# Redesigning a nanobody against a winged helix-turn-helix protein from Anaerobutyricum

The target is a winged helix-turn-helix domain-containing protein from Anaerobutyricum.

Target sequence: MEDTTKIIETIHGHPYYTNKQLAETFGVSLGTVHRRKVGIEKEQKRYGKYALISCGTNLYAYIDYDKYHKDLEDPVMRKHVPDYDPMQVAEACGYGKRVRMLK

Starting nanobody, numbered sequentially along the chain: QVQLQESGGGLVQSGGSLRLSCAASRNISILATVGWYRQAPGNQRELVASIMKFGPTNYVDSVKGRFTISRDIAENTVYLQMNSLNPEDTAVYYCKGTRFRGDSMTLYWGKGTQVTVSS

Backbone model:
């Protein structure tokens, strides 16, 4: 399913995008998307086994990996990469509910 | 560079409706996410509704069933249809866009539009 007009899948609040949707969203080639997905798969301890599924790629995992991929490949810099938190990723991209709680 | 302009705010009676528009100066499809935020006096700005480029939409619980966010790519505009308004919805409403370019993220904010709901 490579059509950019297809409605995405949402699983437990995580949107899953196709390769074409990722390429268009990030302004990159399909080759770049492929390389990022290979990297996400290698980071299964960080992203879990459901980051890549048959209908698509977990968007929040993709955003996080795209941000940190170079640091995650460097043993020294890896120690400084924050733990993955999909709620913080969702908030940063303007999808989450919380900007700040009222008291 | 994208410029966002809100319109459609105003004074409305409790139980009434308003439709807010967020017009983009460029092709709105370059934005990964467009969202509506609101800020009442003395409070912090908070998310109301958002729409991702390929879906889905998201709403804060207090507006679910009353508000609907939608996107019109041909008009480069995102709408917030607000129904069954109550005084607690009174705020300045802001449009926010998010754009990714490789590993960078840029945020765009509109200047806001006042919504006032009277008893």
């Amino acid at each position: 399913m490579e059509d950019t007009t297809k409605i995405i899948e949402t699983i437990h609040g995580h949107p899953y995008y196709t390769n074409k949707q990722l390429a268009e969203t990030f302004g990159v080639s399909l080759g770049t998307v492929h390389r990022r997905k290979v990297g996400i798969e290698k980071e299964q301890k960080r992203y879990g086994k459901y980051a890549l599924i048959s209908c698509g790629t977990n968007l929040y995992a993709y955003i996080d990996y795209d941000k940190y991929h170079k640091d995650l490949e460097d043993p020294v810099m890896r120690k400084h990469v924050p733990d993955y938190d999909p709620m913080q990723v969702a908030e940063a991209c303007g999808y989450g509910k919380r900007v700040r709680m009222l008291k | 560079q994208v410029q966002l302009q809100e319109s459609g705010g105003g004074l409305v009676q409790s139980g009434g409706s308003l439709r807010l528009s967020c017009a983009a100066s460029r092709n709105i499809s370059i934005l990964a996410t467009v969202g509506w935020y609101r800020q009442a006096p003395g409070n912090q700005r908070e998310l109301v509704a958002s729409i991702m480029k390929f879906g889905p939409t998201n709403y804060v619980d207090s507006v679910k069933g009353r508000f609907t966010i939608s996107r019109d790519i041909a008009e480069n505009t995102v709408y917030l249809q607000m129904n069954s308004l109550n005084p607690e919805d009174t705020a300045v409403y802001y449009c926010k866009g998010t754009r990714f370019r490789g590993d960078s993220m840029t945020l765009y904010w509109g200047k806001g539009t006042q919504v006032t709901v009277s008893s």

All structures and outcomes here are computed, not measured: a stronger or weaker binder means only that a structure prediction model scores that variant's interface higher or lower.

1. The first design carries three mutations, F54S and P56Q in CDR2 and T98V in CDR3. In the parent sequence, Phe54 lies against the target's Thr4, Tyr17, Gln21 and Glu24, while Pro56 rests on Ile8, Pro15 and Tyr95. The Thr98 side chain hydrogen-bonds to the backbone of Cys93 and also touches that residue. The triple mutant is expected to be a much weaker binder, and the parent sequence is kept. The model finds no placement it trusts, so the new contacts cannot be read. Losing the broad aromatic surface of Phe54 may contribute, but the three changes are not separated.

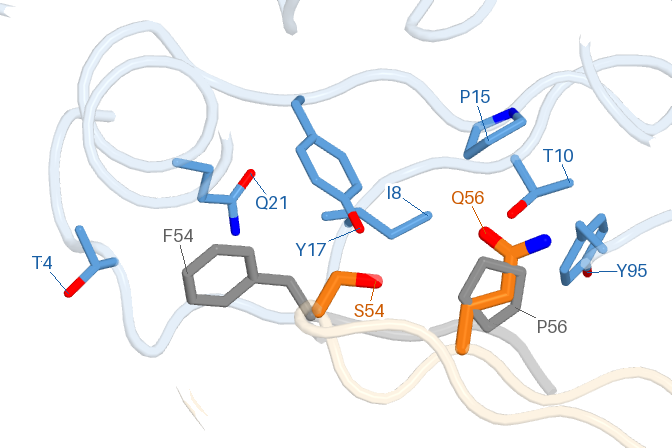
Close-up of F54S and P56Q laid onto the earlier design's pose, with the old side chains in gray, the new ones in orange and target residues, including Tyr17, Gln21 and Tyr95, in blue. The close-ups each come from a single predicted structure, whose polar contacts are dashed; a bond that most other predictions lack is treated as absent in the text.

2. Next come T57V and Y59Q, both in CDR2. The backbone of Thr57 hydrogen-bonds to the target's Tyr95, whereas Tyr59 has no lasting contact with the target. This design underperforms the parent sequence in silico, by a plain margin, and is not carried forward. Val57 now only grazes Tyr95, without the hydrogen bond, and Gln59 comes just within reach of the target's Arg98. Nearby, Ser50 settles on Gly94 while Leu47 leaves Gly96. The missing bond to Tyr95 is a plausible reason for the drop, though the pair does not isolate it.

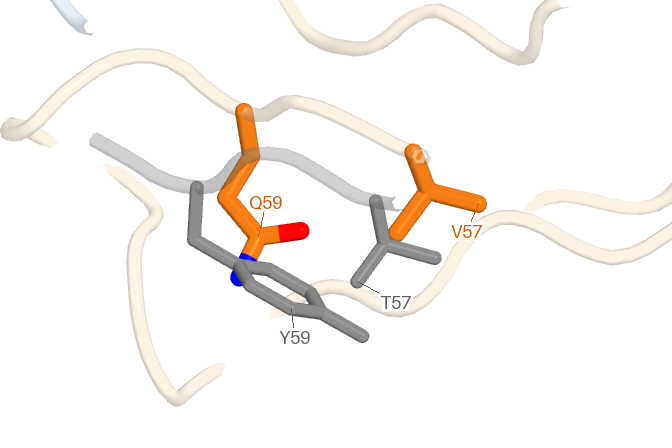
Close-up of T57V and Y59Q, with no target residue close enough to be drawn.

3. F54Y in CDR2 is paired with T98R in CDR3. Phe54 covers Thr4, Tyr17, Gln21 and Glu24 of the target, and Thr98 bonds through its side chain to the Cys93 backbone. Predicted affinity decreases plainly, and the parent sequence stays in place. Tyr54 still covers Tyr17, Gln21 and Glu24, and even adds hydrogen bonds to Tyr17 and Glu24. The binder's new Arg98 shifts its hydrogen bond to the backbone of Ala92. Elsewhere, Leu47, Pro56 and Met105 each lose a contact, and the binder's Asp103 ends up near the target's Asp66, where like charges should repel. That may offset the gains at Tyr54.

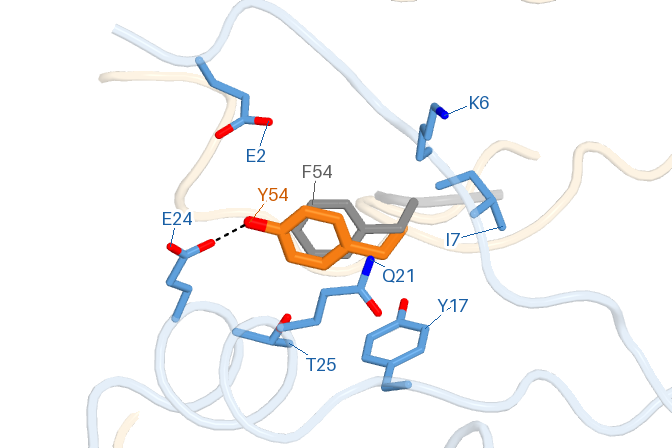
Close-up of F54Y, with target residues including Tyr17, Gln21 and Glu24 drawn.

4. S50T in CDR2 is combined with F100L in CDR3. Ser50 sits at the edge of contact with the target's Gly94 and Tyr95, while Phe100 lies against Phe26 and Ile63. Computed binding goes down by a large amount, so the parent sequence is unchanged. With no reliable pose, the replacement contacts are unknown. Leucine is greasy like phenylalanine but lacks the flat aromatic ring that can stack near Phe26, which is one possible reason. The extra bulk at position 50 could matter as well.

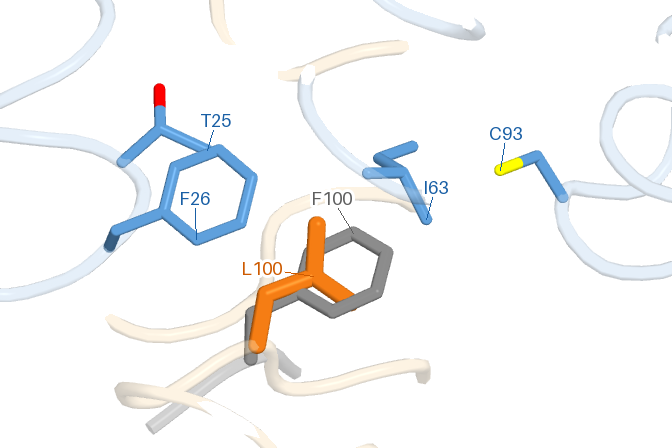
Close-up of F100L, with the target's Thr25, Phe26, Ile63 and Cys93 drawn.

5. The following design joins F54G in CDR2 to F100Y in CDR3. Each phenylalanine fills its own patch: Phe54 on Thr4, Tyr17, Gln21 and Glu24, and Phe100 on Phe26 and Ile63. The double mutant is expected to be a far weaker binder and is set aside. The model again gives no dependable placement. Glycine has no side chain with which to cover the first patch, a likely handicap. Tyrosine keeps the ring at position 100 but adds a polar hydroxyl, and its share of the loss cannot be told.

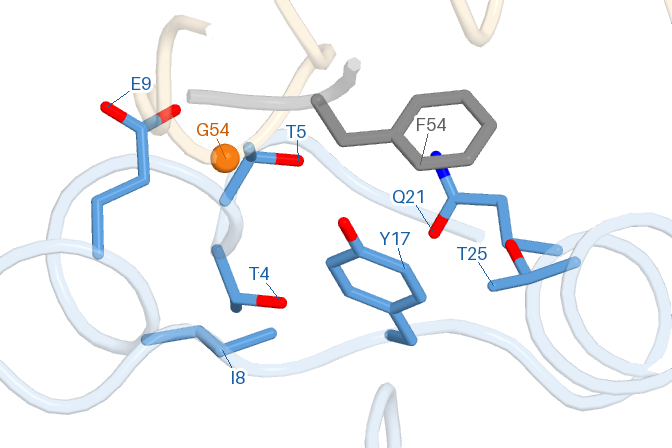
Close-up of F54G, with target residues including Thr4, Tyr17 and Gln21 drawn.

6. N58A in CDR2 is made together with M105L in CDR3. The Asn58 side chain hydrogen-bonds to the backbone of the target's Tyr95 and lies against that residue, and Met105 rests on Ala92. In silico the design falls plainly short of the parent sequence, which remains the one to build on. Ala58 still touches Tyr95 but has no polar group to make the hydrogen bond, which probably costs something. Leu105 has no lasting contact, and Leu47 comes away from Gly96, so the loss is not Ala58's alone to explain.

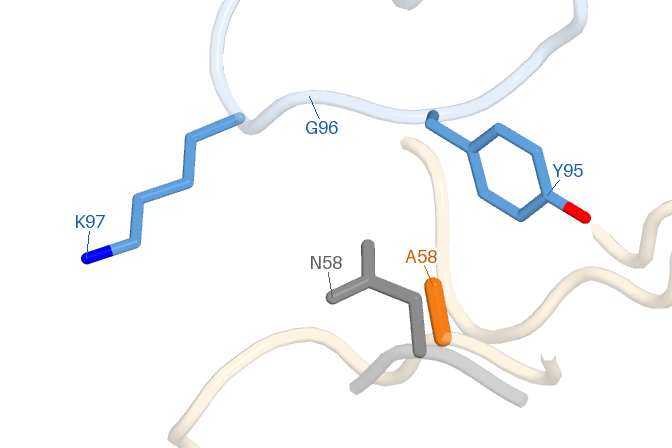
Close-up of N58A, with the target's Tyr95, Gly96 and Lys97 drawn.

7. F54A in CDR2 accompanies G102V in CDR3. Phe54 covers the patch from Thr4 to Glu24 already described, and Gly102 pairs with the target's Phe26, backbone to backbone. Predicted affinity decreases sharply, and the parent sequence is retained. The pose cannot be trusted, so there are no new contacts to interpret. Alanine is probably too small to replace the phenyl ring, while a branched valine may crowd the Gly102 backbone. The pair leaves both ideas open.

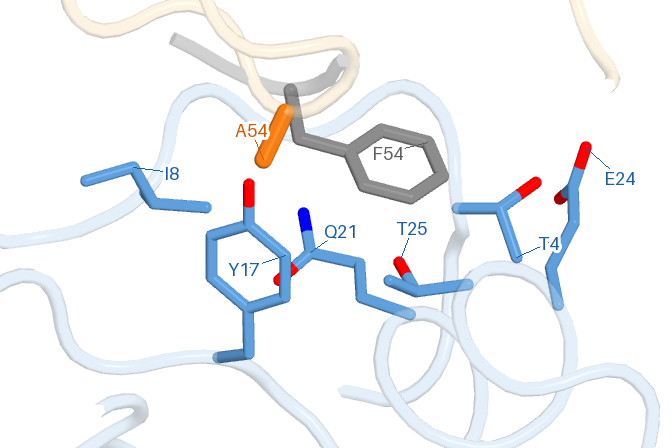
Close-up of F54A laid onto the earlier design's pose, with target residues including Tyr17, Gln21 and Glu24 drawn.

8. T33V in CDR1 is combined with M52L in CDR2. The Thr33 side chain bonds to the Cys93 backbone and touches Gly94, while Met52 lies against Pro15, Leu59 and Tyr95. This design outperforms the parent sequence in silico by a wide margin and becomes the new parent sequence. Val33 gives up the hydrogen bond but now touches Cys93, Gly94 and Tyr95. Leu52 keeps all three of Met52's contacts. The Ser50 side chain gains a hydrogen bond to the Tyr95 backbone, though Pro56 loses touch with Ile8 and Tyr95. Compact, greasy side chains seem to suit this pocket, but the two mutations' shares are unknown.

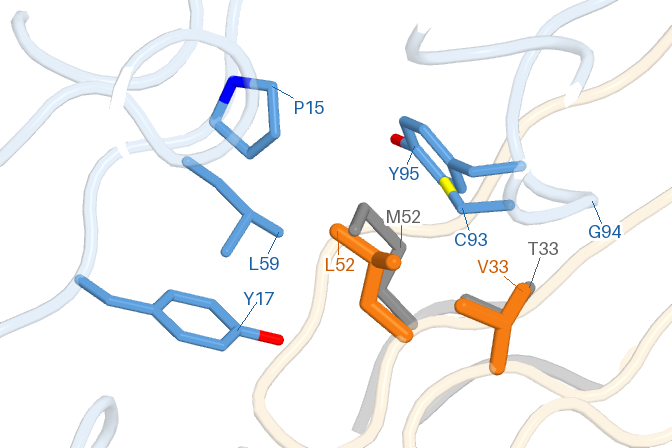
Close-up of T33V and M52L, with target residues including Pro15, Leu59, Cys93 and Tyr95 drawn.

9. Three mutations now go onto the new parent sequence: G55N in CDR2, and R101V and G102R in CDR3. Gly55 and Arg101 lightly brush Tyr17 and Phe26 respectively, and Gly102 holds its backbone pairing with Phe26. Computed binding drops heavily, and the parent sequence stands. Asn55 rests on Tyr17, and Val101 remains marginal. Arg102 hydrogen-bonds to Thr32 but loses the Phe26 pairing and sits near the target's Arg35 and Arg36. Repulsion between these positive charges is a reasonable suspect, although Val33, Leu52 and Phe54 each lose a contact too.

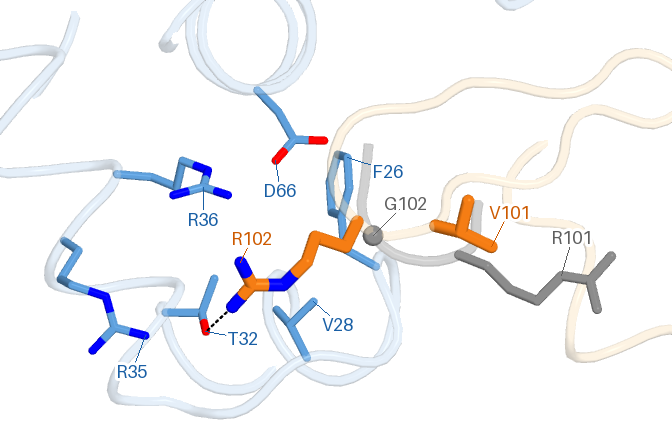
Close-up of R101V and G102R, with target residues including Phe26, Arg35, Arg36 and Asp66 drawn.

10. S50L and T57L both fall in CDR2, and both positions meet Tyr95. The Ser50 side chain bonds to the Tyr95 backbone and touches the residue, while Thr57 bonds to it through its own backbone. The design is expected to be a much weaker binder, so the parent sequence does not change. No trustworthy pose emerges. Leucine at position 50 is larger than serine and cannot hydrogen-bond through its side chain, which may explain part of the loss.

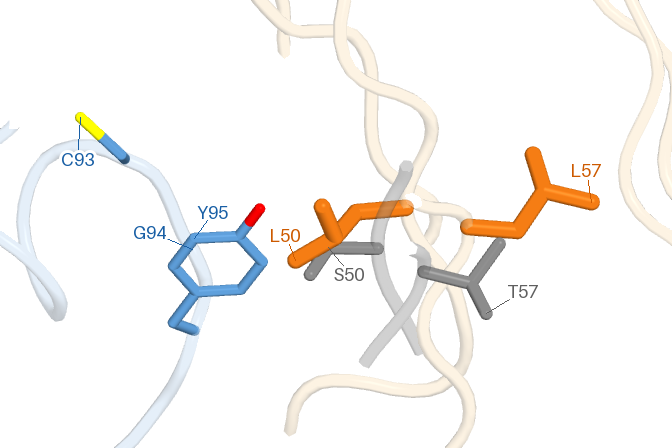
Close-up of S50L and T57L, with the target's Cys93, Gly94 and Tyr95 drawn.

11. L52I and N58R, again both in CDR2, come next. Leu52 lies against Pro15, Leu59 and Tyr95, and the Asn58 side chain bonds to the backbone of Tyr95 while also touching that residue. Predicted affinity falls a long way, and the parent sequence is kept. Arg58 is well supplied with hydrogen bonds, reaching the backbones of Gly13 and Tyr95 and the side chain of Tyr60. Ile52, however, touches only Tyr95, and both Ser50 and Leu47 lose contacts. The likelier weakness is the greasy contact lost at position 52, which the added polar bonds do not offset.

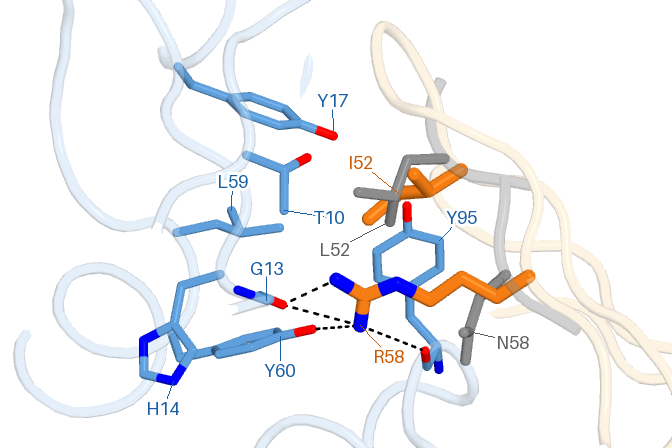
Close-up of L52I and N58R, with target residues including Gly13, Leu59, Tyr60 and Tyr95 drawn.

12. T57I in CDR2 is paired with T98W in CDR3. Thr57 bonds through its backbone to Tyr95, and Thr98 through its side chain to the Cys93 backbone. Against the parent sequence, which is retained, the design is a far weaker binder by prediction. Ile57 loses its contact altogether. Trp98 spreads over Ala92 and Cys93 but no longer has the hydrogen bond, and Val33 leaves Gly94 and Tyr95. Tryptophan's bulk may push neighbors out of place, though Ile57 could share the blame.

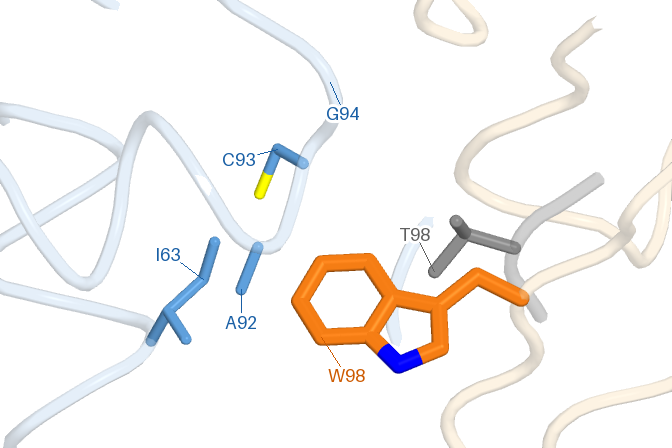
Close-up of T98W, with the target's Ile63, Ala92, Cys93 and Gly94 drawn.

13. N58L and Y59W are neighbors in CDR2. Asn58 makes its side-chain hydrogen bond to the Tyr95 backbone, while Tyr59 has no lasting contact. In silico the pair falls far below the parent sequence and is not adopted. Leu58 still lies against Tyr95 but cannot make the hydrogen bond, a likely cost on a polar stretch of backbone. Trp59 finds no steady partner. Gly55 gains a backbone bond to Tyr17, yet Val33, Leu47 and Ser50 each lose a contact.

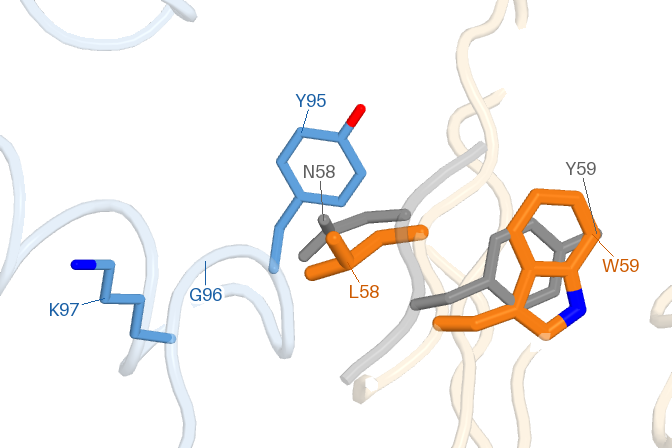
Close-up of N58L and Y59W, with the target's Tyr95, Gly96 and Lys97 drawn.

14. S50N in CDR2 is joined by R101G in CDR3. The Ser50 side chain bonds to the Tyr95 backbone, and Arg101 only skims Phe26. Computed binding goes down by a large step, leaving the parent sequence as it was. Asn50 can still hydrogen-bond, but now to the backbones of Cys93 and Gly94, and Val33 withdraws from Gly94 and Tyr95. The larger side chain may disturb this tight spot. Gly101 remains as marginal as Arg101.

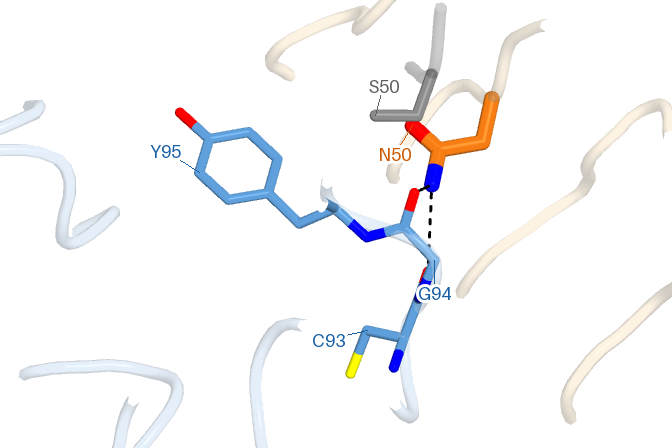
Close-up of S50N, with the target's Cys93, Gly94 and Tyr95 drawn.

15. L52F in CDR2 accompanies G102R in CDR3. Leu52 touches Pro15, Leu59 and Tyr95, and Gly102 pairs with the Phe26 backbone. The design is predicted to bind plainly less well, and the parent sequence holds. Phe52 exchanges Pro15 for Cys93, while Val33 loses Gly94 and Tyr95. Arg102 again bonds to Thr32 beside Arg35 and Arg36, without the Phe26 pairing. Both an oversized ring at position 52 and repelling charges at position 102 are plausible causes.

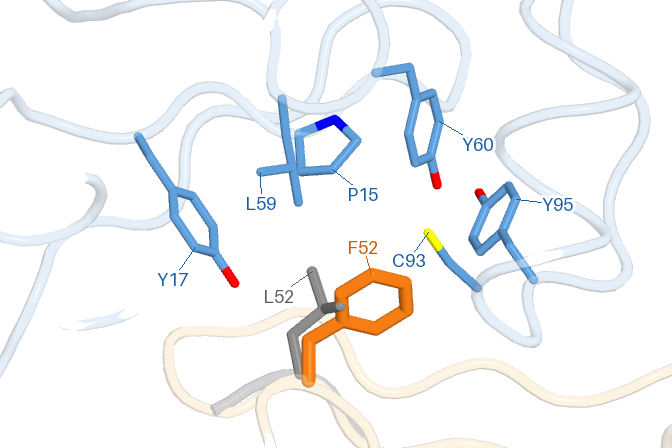
Close-up of L52F, with target residues including Pro15, Leu59, Cys93 and Tyr95 drawn.

16. This design has S50V and Y59E in CDR2 and F100L in CDR3. Ser50 bonds to the Tyr95 backbone, Tyr59 lacks a steady contact, and Phe100 lies against Phe26 and Ile63. It is expected to be a far weaker binder, and the parent sequence survives. The whole nanobody shifts on the target. Val50 touches Gly94 and Tyr95 without a hydrogen bond, Glu59 contacts nothing lasting, and Leu100 keeps Phe26 but loses Ile63. The smaller, non-aromatic side chain at position 100 may loosen this end, though the shift blurs any single cause.

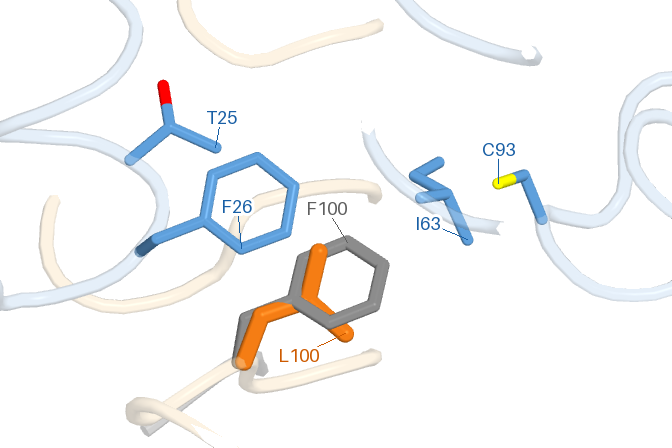
Close-up of F100L, with the target's Thr25, Phe26, Ile63 and Cys93 drawn.

17. P56G in CDR2 is combined with D103S and M105Q in CDR3. Pro56 touches Glu9 and bonds through its backbone to Tyr95, Asp103 lies against Asp66, and Met105 rests on Ala92 and Cys93. Predicted affinity increases plainly, and this triple mutant becomes the parent sequence. Gly56 makes only slight contact. Ser103 stays on Asp66 and adds a hydrogen bond from its backbone, while the Gln105 side chain bonds to the Ala92 backbone. Removing a negative charge that faced Asp66 probably helps, but the three contributions are not resolved.

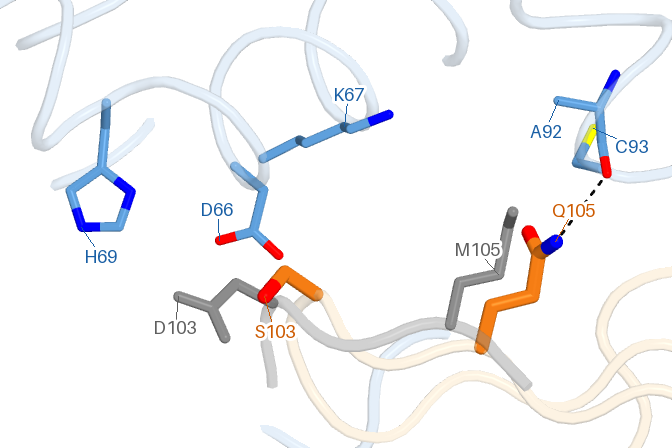
Close-up of D103S and M105Q, with target residues including Asp66, Ala92 and Cys93 drawn.

18. S104I and L107N are both in CDR3, at positions where neither Ser104 nor Leu107 has a lasting contact with the target. The design plainly outperforms the parent sequence in silico and takes its place. Ile104 and Asn107 make no steady contact either, so the interface does not explain the gain. An effect on the loop itself is possible, but nothing here shows it.

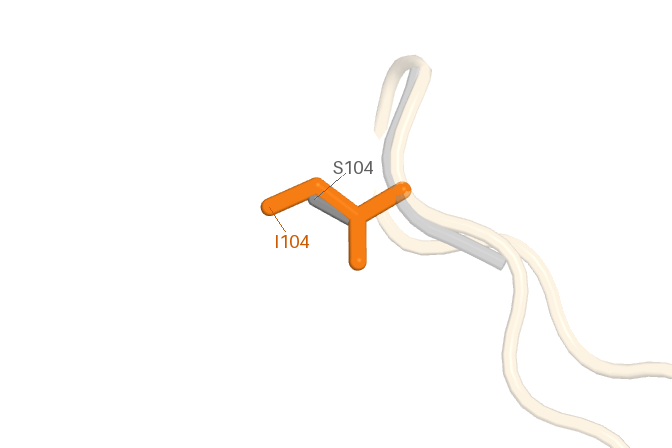
Close-up of S104I, with no target residue close enough to be drawn.

19. G55D in CDR2 is paired with F100L in CDR3. Gly55 has no steady contact, while Phe100 lies against Phe26 and Cys93. Computed binding falls heavily, and the parent sequence is not replaced. The pose is unreliable, so the contacts of Asp55 and Leu100 remain unknown. Loss of the aromatic ring at position 100 is again a fair suspicion, with the new negative charge at position 55 as an alternative.

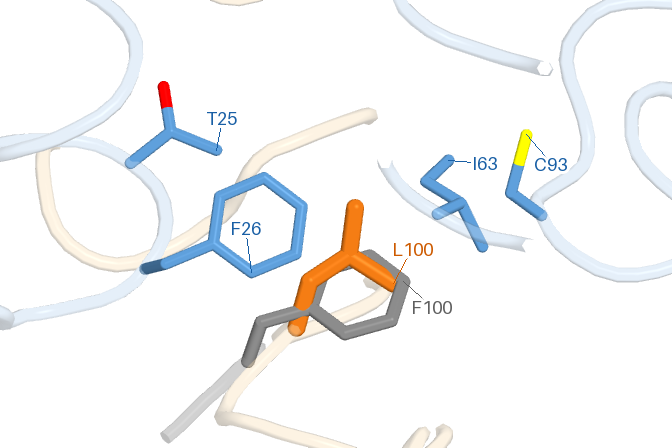
Close-up of F100L, with the target's Thr25, Phe26, Ile63 and Cys93 drawn.

The best design overall is the one carrying S104I and L107N on top of T33V, M52L, P56G, D103S and M105Q. It is predicted to bind far more strongly than the starting nanobody.

Final sequence: QVQLQESGGGLVQSGGSLRLSCAASRNISILAVVGWYRQAPGNQRELVASILKFGGTNYVDSVKGRFTISRDIAENTVYLQMNSLNPEDTAVYYCKGTRFRGSIQTNYWGKGTQVTVSS

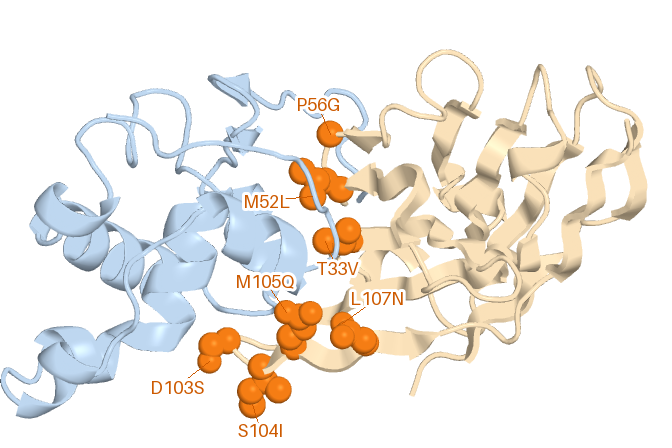
The whole final complex, with the target in pale blue, the nanobody in pale orange and the side chains that differ from the start as orange spheres.

What this target wants from a binder, as far as the predictions go, is greasy contact at a few points, framed by hydrogen bonds to its backbone. Around Pro15, Leu59 and the loop at Tyr95, they favor valine at position 33 and leucine at position 52; isoleucine and phenylalanine at 52 both appear in weaker designs. Two aromatic anchors flank this center. Phe54 covers Tyr17, Gln21 and Glu24, and Phe100 meets Phe26 and Cys93. Small replacements at 54 and leucine at 100 always accompany large predicted losses, while tyrosine does not improve either position in the pairs tried.

Small or polar side chains suit the edge along Cys93, Tyr95 and Gly96. Ser50, Asn58 and Thr98 all hydrogen-bond to backbone there, and every replacement tried at these positions sits in a weaker design. Thr57, which bonds through its own backbone, is likewise best left alone. Gly102 keeps its pairing with Phe26, and arginine there faces Arg35 and Arg36. Near Asp66 the predictions favor an uncharged residue such as Ser103 over aspartate, and near Ala92 they favor Gln105.

These lessons carry doubt, because every design changed at least two positions at once. The predictions advise against shrinking the aromatic anchors, adding bulk at position 50 or placing like charges opposite the target's own. They also show, with Ile104 and Asn107, that a predicted gain can come from positions that never touch the target.